Q: The target is the bacterial bifunctional protein PyrR: MTELPITPKDINEILNNLTSMLLETIQKWEDIVFIGIRSGGVLVAKKVVDLLEEKTGKTLLLGALDIALYRDDLSKMRFYPEVRSTDIPFSVDGKIVILVDDVINTGRSVRAAIDHIVDLGRPMRIYLMVLFDRGGREFPIQADYVGKQVELSDEKIIKIEASENSGSAFDVIISEVDR
The starting design is a 70-residue minibinder: PFRFLSRARSPEELRRMIEEQAERGEHSEAYRRALALFDESVERFAGRSDEEAAYLLARAVRYFLDQEAQ

The two are predicted to dock like this:
Amino acid sequence: MTELPITPKDINEILNNLTSMLLETIQKWEDIVFIGIRSGGVLVAKKVVDLLEEKTGKTLLLGALDIALYRDDLSKMRFYPEVRSTDIPFSVDGKIVILVDDVINTGRSVRAAIDHIVDLGRPMRIYLMVLFDRGGREFPIQADYVGKQVELSDEKIIKIEASENSGSAFDVIISEVDR
Amino acid sequence: PFRFLSRARSPEELRRMIEEQAERGEHSEAYRRALALFDESVERFAGRSDEEAAYLLARAVRYFLDQEAQ
């Protein structure tokens, strides 16, 4: 059940605006790499990178990061099994990383992603881009590129799912926390 | 010029496309090195959907080929 009227047309506008913000602030694309937090962040990153390629003619790198292995595992020994090497087939050394997530809430997943990226190498800088900022931060973490700020009560969950429509934007689903 | 590689829907299809180019024509040496990069990288995507793996690997290969063509 959808509480905010976020239509496919709205999603496309938000993605175009995110792309425009990047085009306005980034001058050297050779130093830029994208890393999406799975699953929604990878979907958002894919769309933005495709749009950027269309506008710049530059081939841009995109990797994926699975936070479930880092956040839900109480043992740190499963911190970097085989998943790290299968997700990011490029070096982050000296790069400007655009970290992408679909929704930021507490900041816990972003913090874990940043820790992981700096374990991979020495990025020069990490910027954060999110499709939606729903607030509720528990860490001093703020996105550098925000698609849309949304106001949701604590009982609500917002998530992004791939649409089955060809080349279309995502489905945005707002549901209630299950009791 | 390397954009066609992003049409691959699986790592297996992507590999065949790279291999075909490495056997013929322009940039064959760059494609041979790209095939080596692919082979070093593909296991990193074990357990991922074919479409996601193909997409991410194609971007890495295309980026490498663009650097080699300069």
């Amino acid at each position: 059940m959808t509480e905010l009227p976020i239509t496919p047309k709205d999603i496309n506008e938000i993605l175009n605006n995110l792309t425009s913000m990047l085009l306005e602030t980034i001058q050297k694309w050779e130093d830029i790499v994208f890393i999406g937090i799975r699953s929604g962040g990878v979907l958002v990153a894919k769309k933005v990178v495709d749009l950027l390629e269309e506008k710049t003619g530059k081939t841009l790198l995109l990797g994926a990061l699975d936070i479930a292995l880092y956040r839900d595992d109480l043992s740190k020994m499963r911190f970097y099994p085989e998943v790290r090497s299968t997700d990011i087939p490029f070096s982050v050394d000296g790069k400007i990383v655009i970290l992408v997530d679909d929704v930021i809430n507490t900041g816990r997943s972003v913090r874990a992603a940043i820790d992981h990226i700096v374990d991979l190498g020495r990025p020069m800088r990490i910027y954060l881009m999110v499709l939606f900022d729903r607030g509720g931060r528990e860490f001093p973490i703020q996105a550098d590129y925000v698609g849309k700020q949304v106001e949701l009560s604590d009982e609500k969950i917002i998530k992004i799912e791939a649409s089955e429509n060809s080349g279309s934007a995502f489905d945005v689903i707002i549901s209630e926390v299950d009791r | 010029p390397f954009r066609f590689l992003s049409r691959a829907r699986s790592p297996e299809e992507l590999r065949r496309m790279i291999e075909e180019q490495a056997e013929r024509g322009e940039h064959s040496e760059a494609y041979r090195r790209a095939l080596a990069l692919f082979d070093e990288s593909v296991e990193r995507f074990a357990g991922r959907s074919d479409e996601e793996a193909a997409y991410l690997l194609a971007r890495a290969v295309r980026y490498f080929l663009d650097q080699e063509a300069q």
Where do they meet?

A: Binder helix 4 lies along target residues T59 to L62, with the target's charged R38, K46 and E53 nearby. Helix 3 rests against the target loop containing D87 and P89. All structures and outcomes here are computed predictions, untested by experiment.

Q: What does the first trial, F45L/L56F/Y63H, do?

A: It is predicted to improve binding and becomes the reference, the best design so far, on which new substitutions are made. In helix 4, L56 touches only target L62, whereas the larger F56 also reaches G63, A64, D87 and P89. Further along, H63 hydrogen-bonds to the target T59 backbone. In helix 3, L45 keeps the contacts with target D87 and P89, and S41 gains a hydrogen bond to the P89 backbone. The ring's wider coverage plausibly outweighs a few lost polar contacts, though no substitution is isolated.

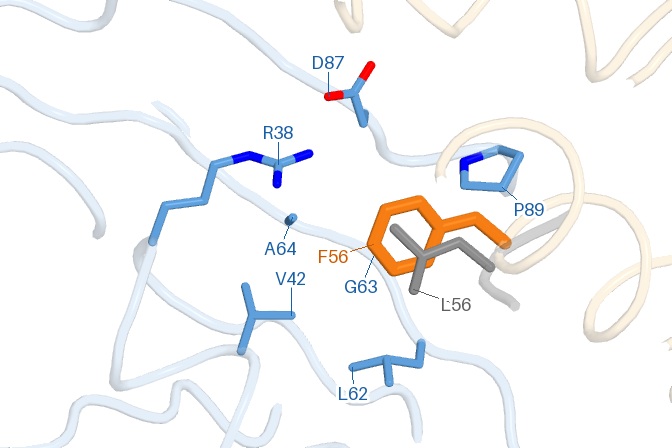
L56F, with the old side chain gray, the new one orange, and target residues including L62, A64 and P89 blue. Each close-up shows one of several predicted models, with close polar atoms joined by dashes; the description keeps to bonds found in a majority of the models.

Q: What about Y55F/D66E, both in helix 4?

A: The pair is predicted to stabilize the complex and is carried forward. F55 lies against target K46 and L62 just as tyrosine does, shedding a hydroxyl that has no target partner in the reference. E66 keeps the hydrogen bond to target T59 and adds one to its backbone, probably through its longer reach.

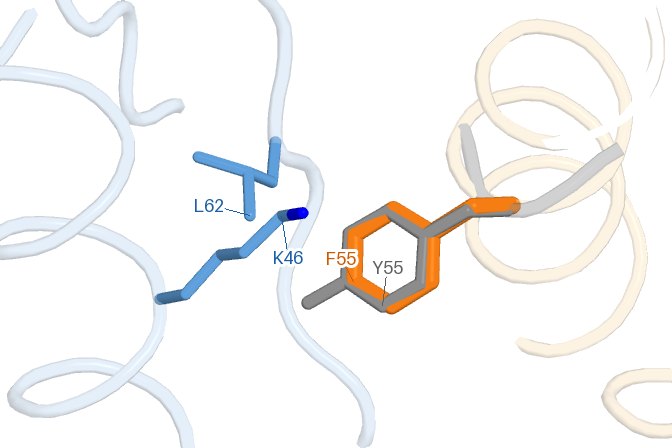
Y55F beside target K46 and L62.

Q: And L45F/G47N?

A: This is predicted to be strongly deleterious, so the reference stands. F45 still touches target D87 and P89, while loop residue N47 finds no lasting partner. Despite gains at binder R48, S41 loses its hydrogen bond and R44 leaves target F90 and S91. Extra bulk or the loss of a flexible glycine may shift helix 3.

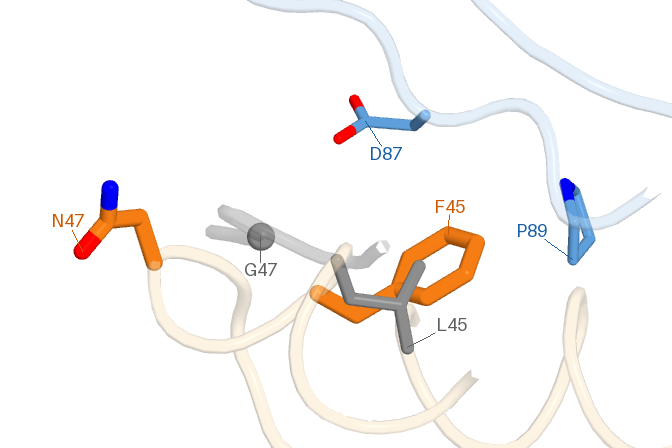
L45F/G47N near target D87 and P89, with the old binder laid onto the new pose.

Q: How does F55W/R62Q/H63E fare?

A: It is predicted to impair binding severely. In the reference, F55 lies on target K46 and L62, and R62 and H63 hydrogen-bond to target T59. The variant cannot be placed reliably, so crowding by tryptophan or weaker hydrogen bonding is only a guess.

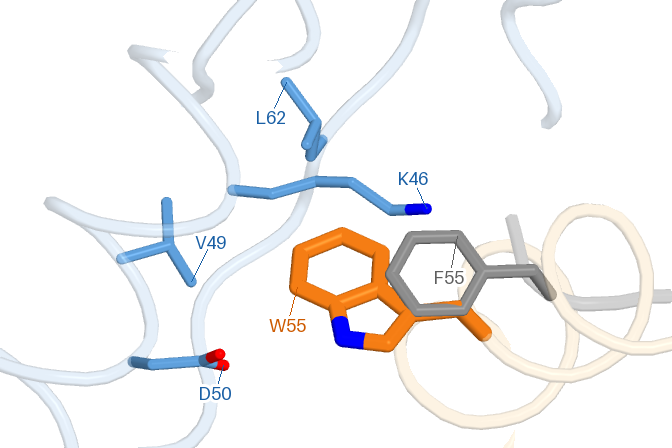
F55W among target K46, V49, D50 and L62.

Q: What happens with A46V/L57I?

A: The trial is predicted to be neutral and is not kept. Loop residue 46 retains its backbone hydrogen bond with target T86, which needs no particular side chain. In helix 4, isoleucine touches target P89 as the similarly hydrophobic leucine does.

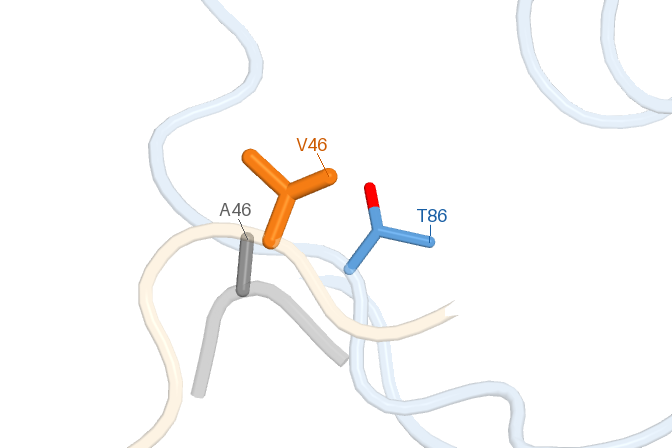
A46V beside target T86.

Q: And A46G/E51D/A54P?

A: Together they are predicted to be beneficial, giving a new reference. G46 gives up the bond to target T86, but in the same loop D51 forms a salt bridge with target R84 that E51 lacks. Binder D50 also engages target R38, R84 and the S85 backbone. Position 54, early in helix 4, has no steady contact either way. Glycine and proline may reshape the turn so that its acids face the target's arginines.

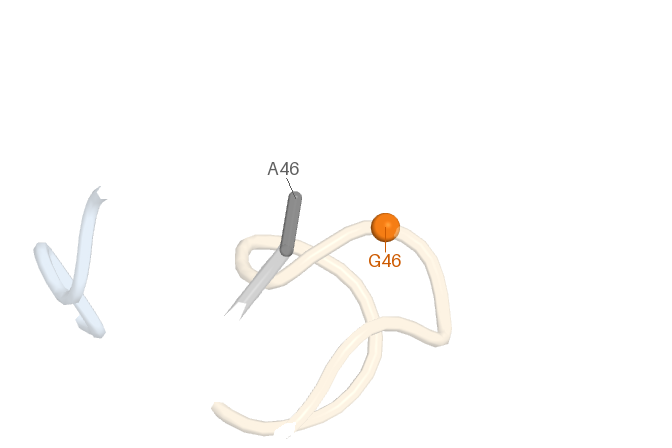
A46G, with the old binder laid onto the new pose and no target residue close enough to draw.

Q: What does R44E/R62K/H63S do?

A: It is predicted to destabilize the complex. In helix 3, E44 loses arginine's contact with target S91. K62 drops the hydrogen bond to target T59, and the small S63 keeps its backbone bond but misses target L61. The binder loop makes new backbone contacts while losing the bridge from D51 to target R84.

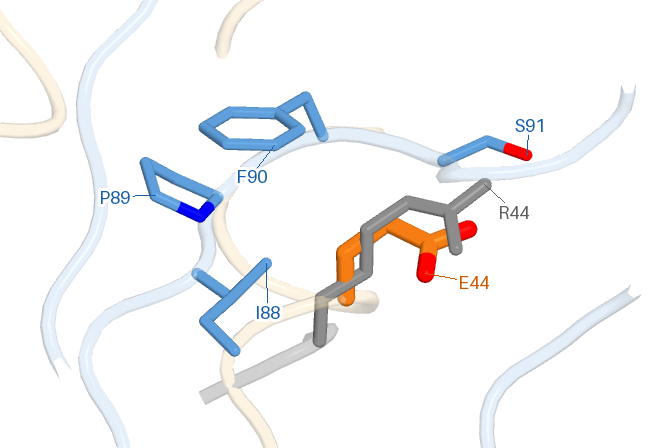
R44E beside target I88, P89, F90 and S91.

Q: How about L45Y/E52L/R62Y?

A: A large loss of binding is predicted. E52, at the start of helix 4, pairs with target R38, K46 and R84, which uncharged leucine cannot do. Y45 keeps target P89 but loses D87 and I88, and Y62 loses the hydrogen bond to target T59. As in the L45F trial, binder S41 and R44 lose contacts, suggesting that a ring fits position 45 less well.

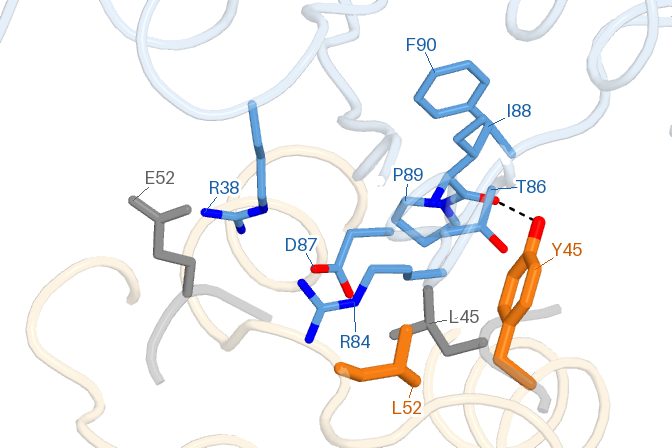
L45Y/E52L near target R38, R84, D87 and P89.

Q: And L57G/H63N/E66R?

A: These helix 4 substitutions are predicted to be highly deleterious, and no dependable bound arrangement emerges. Glycine removes the side chain that touches target P89 and may loosen the helix. The other two replace hydrogen-bond partners of target T59, but their effects cannot be read from contacts.

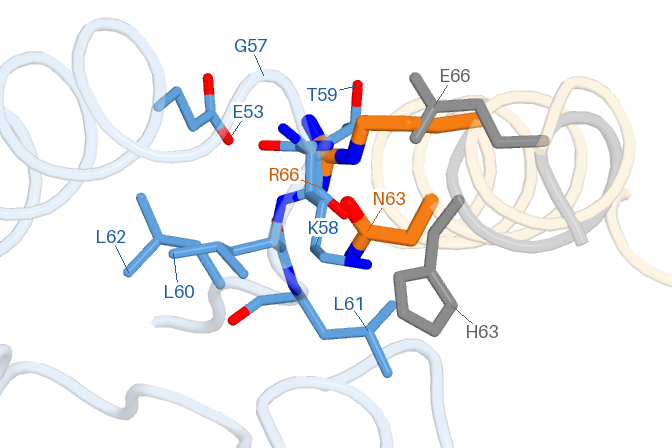
H63N/E66R near target K58, T59 and L61, with the variant laid onto the earlier design's pose.

Q: What comes of R44Y/R59Q/R62A?

A: The combination is predicted to impair binding. Y44 preserves arginine's packing. Midway along helix 4, Q59 trades the salt bridge with target E53 for a hydrogen bond and leaves target L62, while A62 cannot hydrogen-bond to target T59. Binder D51 also loses its bridge, so weaker polar pairing is a likely cause.

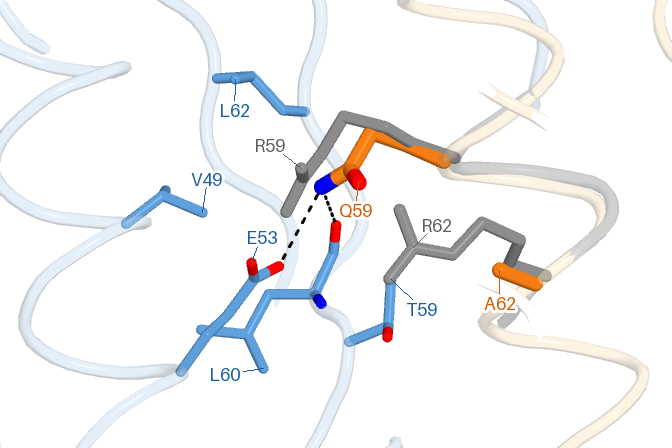
R59Q/R62A near target E53, T59 and L62.

Q: What about D50E/F56L/R62Q?

A: It is predicted to destabilize the complex greatly. Binder E50 keeps aspartate's charge but none of its contacts, hinting that length matters in this loop, and D51 and E52 both lose target R84. L56 no longer reaches target G63 and A64, and Q62 touches target T59 without a hydrogen bond.

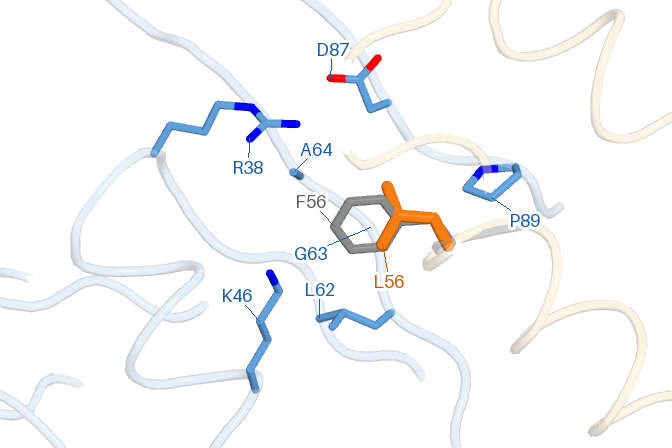
F56L facing target L62, G63, A64 and P89.

Q: And E52L/R59Q/Q67E?

A: This trial is predicted to be strongly deleterious. Its position on the target is too uncertain to describe. Q67 only grazes target E30 in the reference, so removing the salt bridges of E52 and R59 seems the likelier explanation.

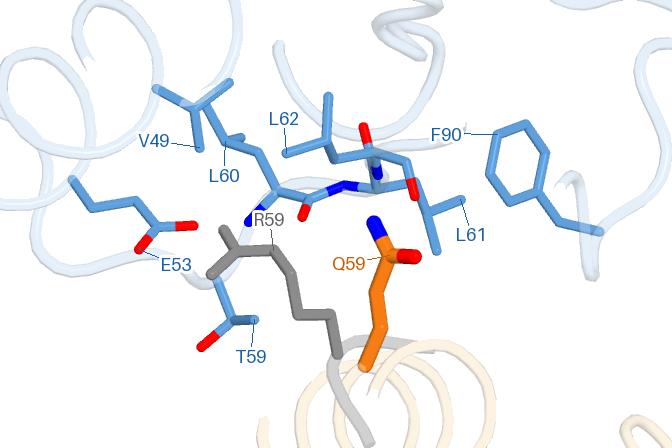
R59Q near target E53, L60 and L62, with the variant laid onto the earlier design's pose.

Q: How does F55A/F56L/Q67K compare?

A: Binding is predicted to be much impaired. A55 is too short to reach target K46 and L62, L56 loses target G63 and A64, and position 67 remains marginal. Removing both rings probably hollows out the middle of the interface.

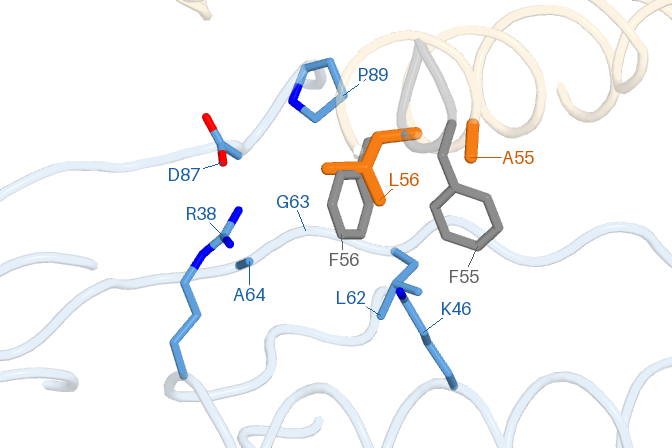
F55A/F56L beside target K46, L62, G63 and A64.

Q: What does E52W/R59E do?

A: It is predicted to destabilize the complex severely. W52 lies against target V42, L43 and K46 but forfeits glutamate's salt bridges. E59 puts a negative charge beside target E53, turning attraction into likely repulsion. The added hydrophobic contact apparently cannot compensate.

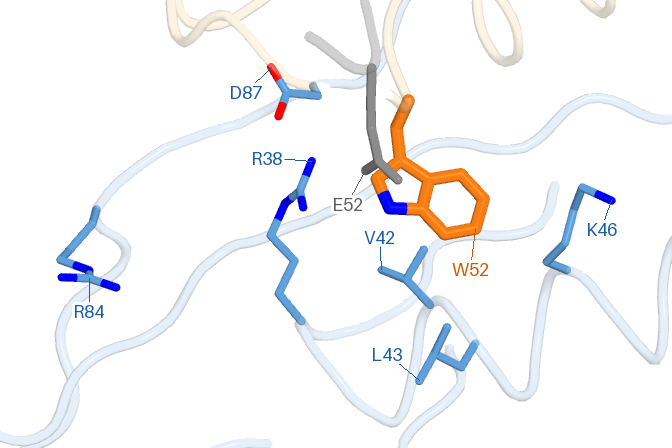
W52, from E52W, among target R38, V42, L43, K46 and R84.

Q: And S41L/D51E/F56L?

A: The set is predicted to be highly deleterious. L41 lacks the hydroxyl that bonds to the target P89 backbone, and nearby binder R44 loses its packing. E51 misses target R84, and L56 loses target A64 and P89. New salt bridges from binder R59 and R62 do not appear to make up the difference.

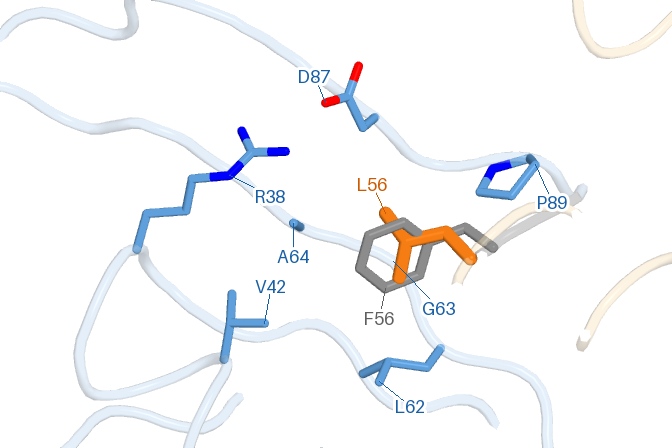
F56L near target L62, A64, D87 and P89.

Q: Which design is best overall?

A: The one carrying F45L/A46G/E51D/A54P/Y55F/L56F/Y63H/D66E, which is predicted to bind far better than the start: PFRFLSRARSPEELRRMIEEQAERGEHSEAYRRALALFDESVERLGGRSDDEAPFFLARAVRHFLEQEAQ

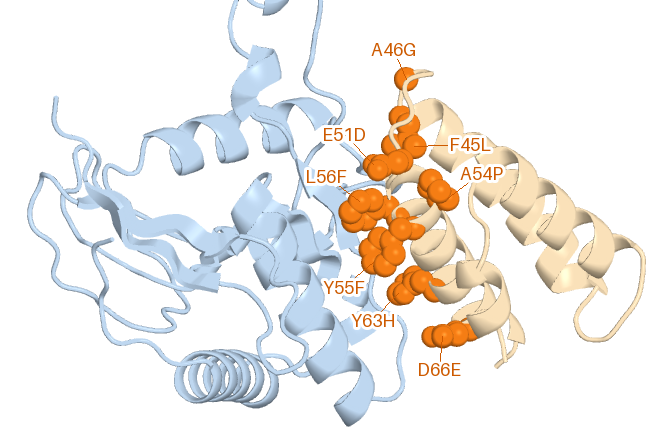
The final complex, with the target pale blue, the binder pale orange and the substituted side chains as orange spheres.

Q: What does this target want from a binder?

A: Because the substitutions come in groups, individual preferences are inferences. The predictions favor phenylalanines at binder 55 and 56 over target L62, with S41, R44, L45 and an aliphatic residue at 57 around target P89. At one end, they favor short aspartates at 50 and 51 plus E52, facing target R38, K46 and R84. Toward the other, they favor R59 against target E53, and R62, H63 and E66 as hydrogen-bond partners for target T59. They argue against shrinking the central rings, an aromatic at 45, lengthening the loop acids, and removing or reversing the charges at 52 and 59.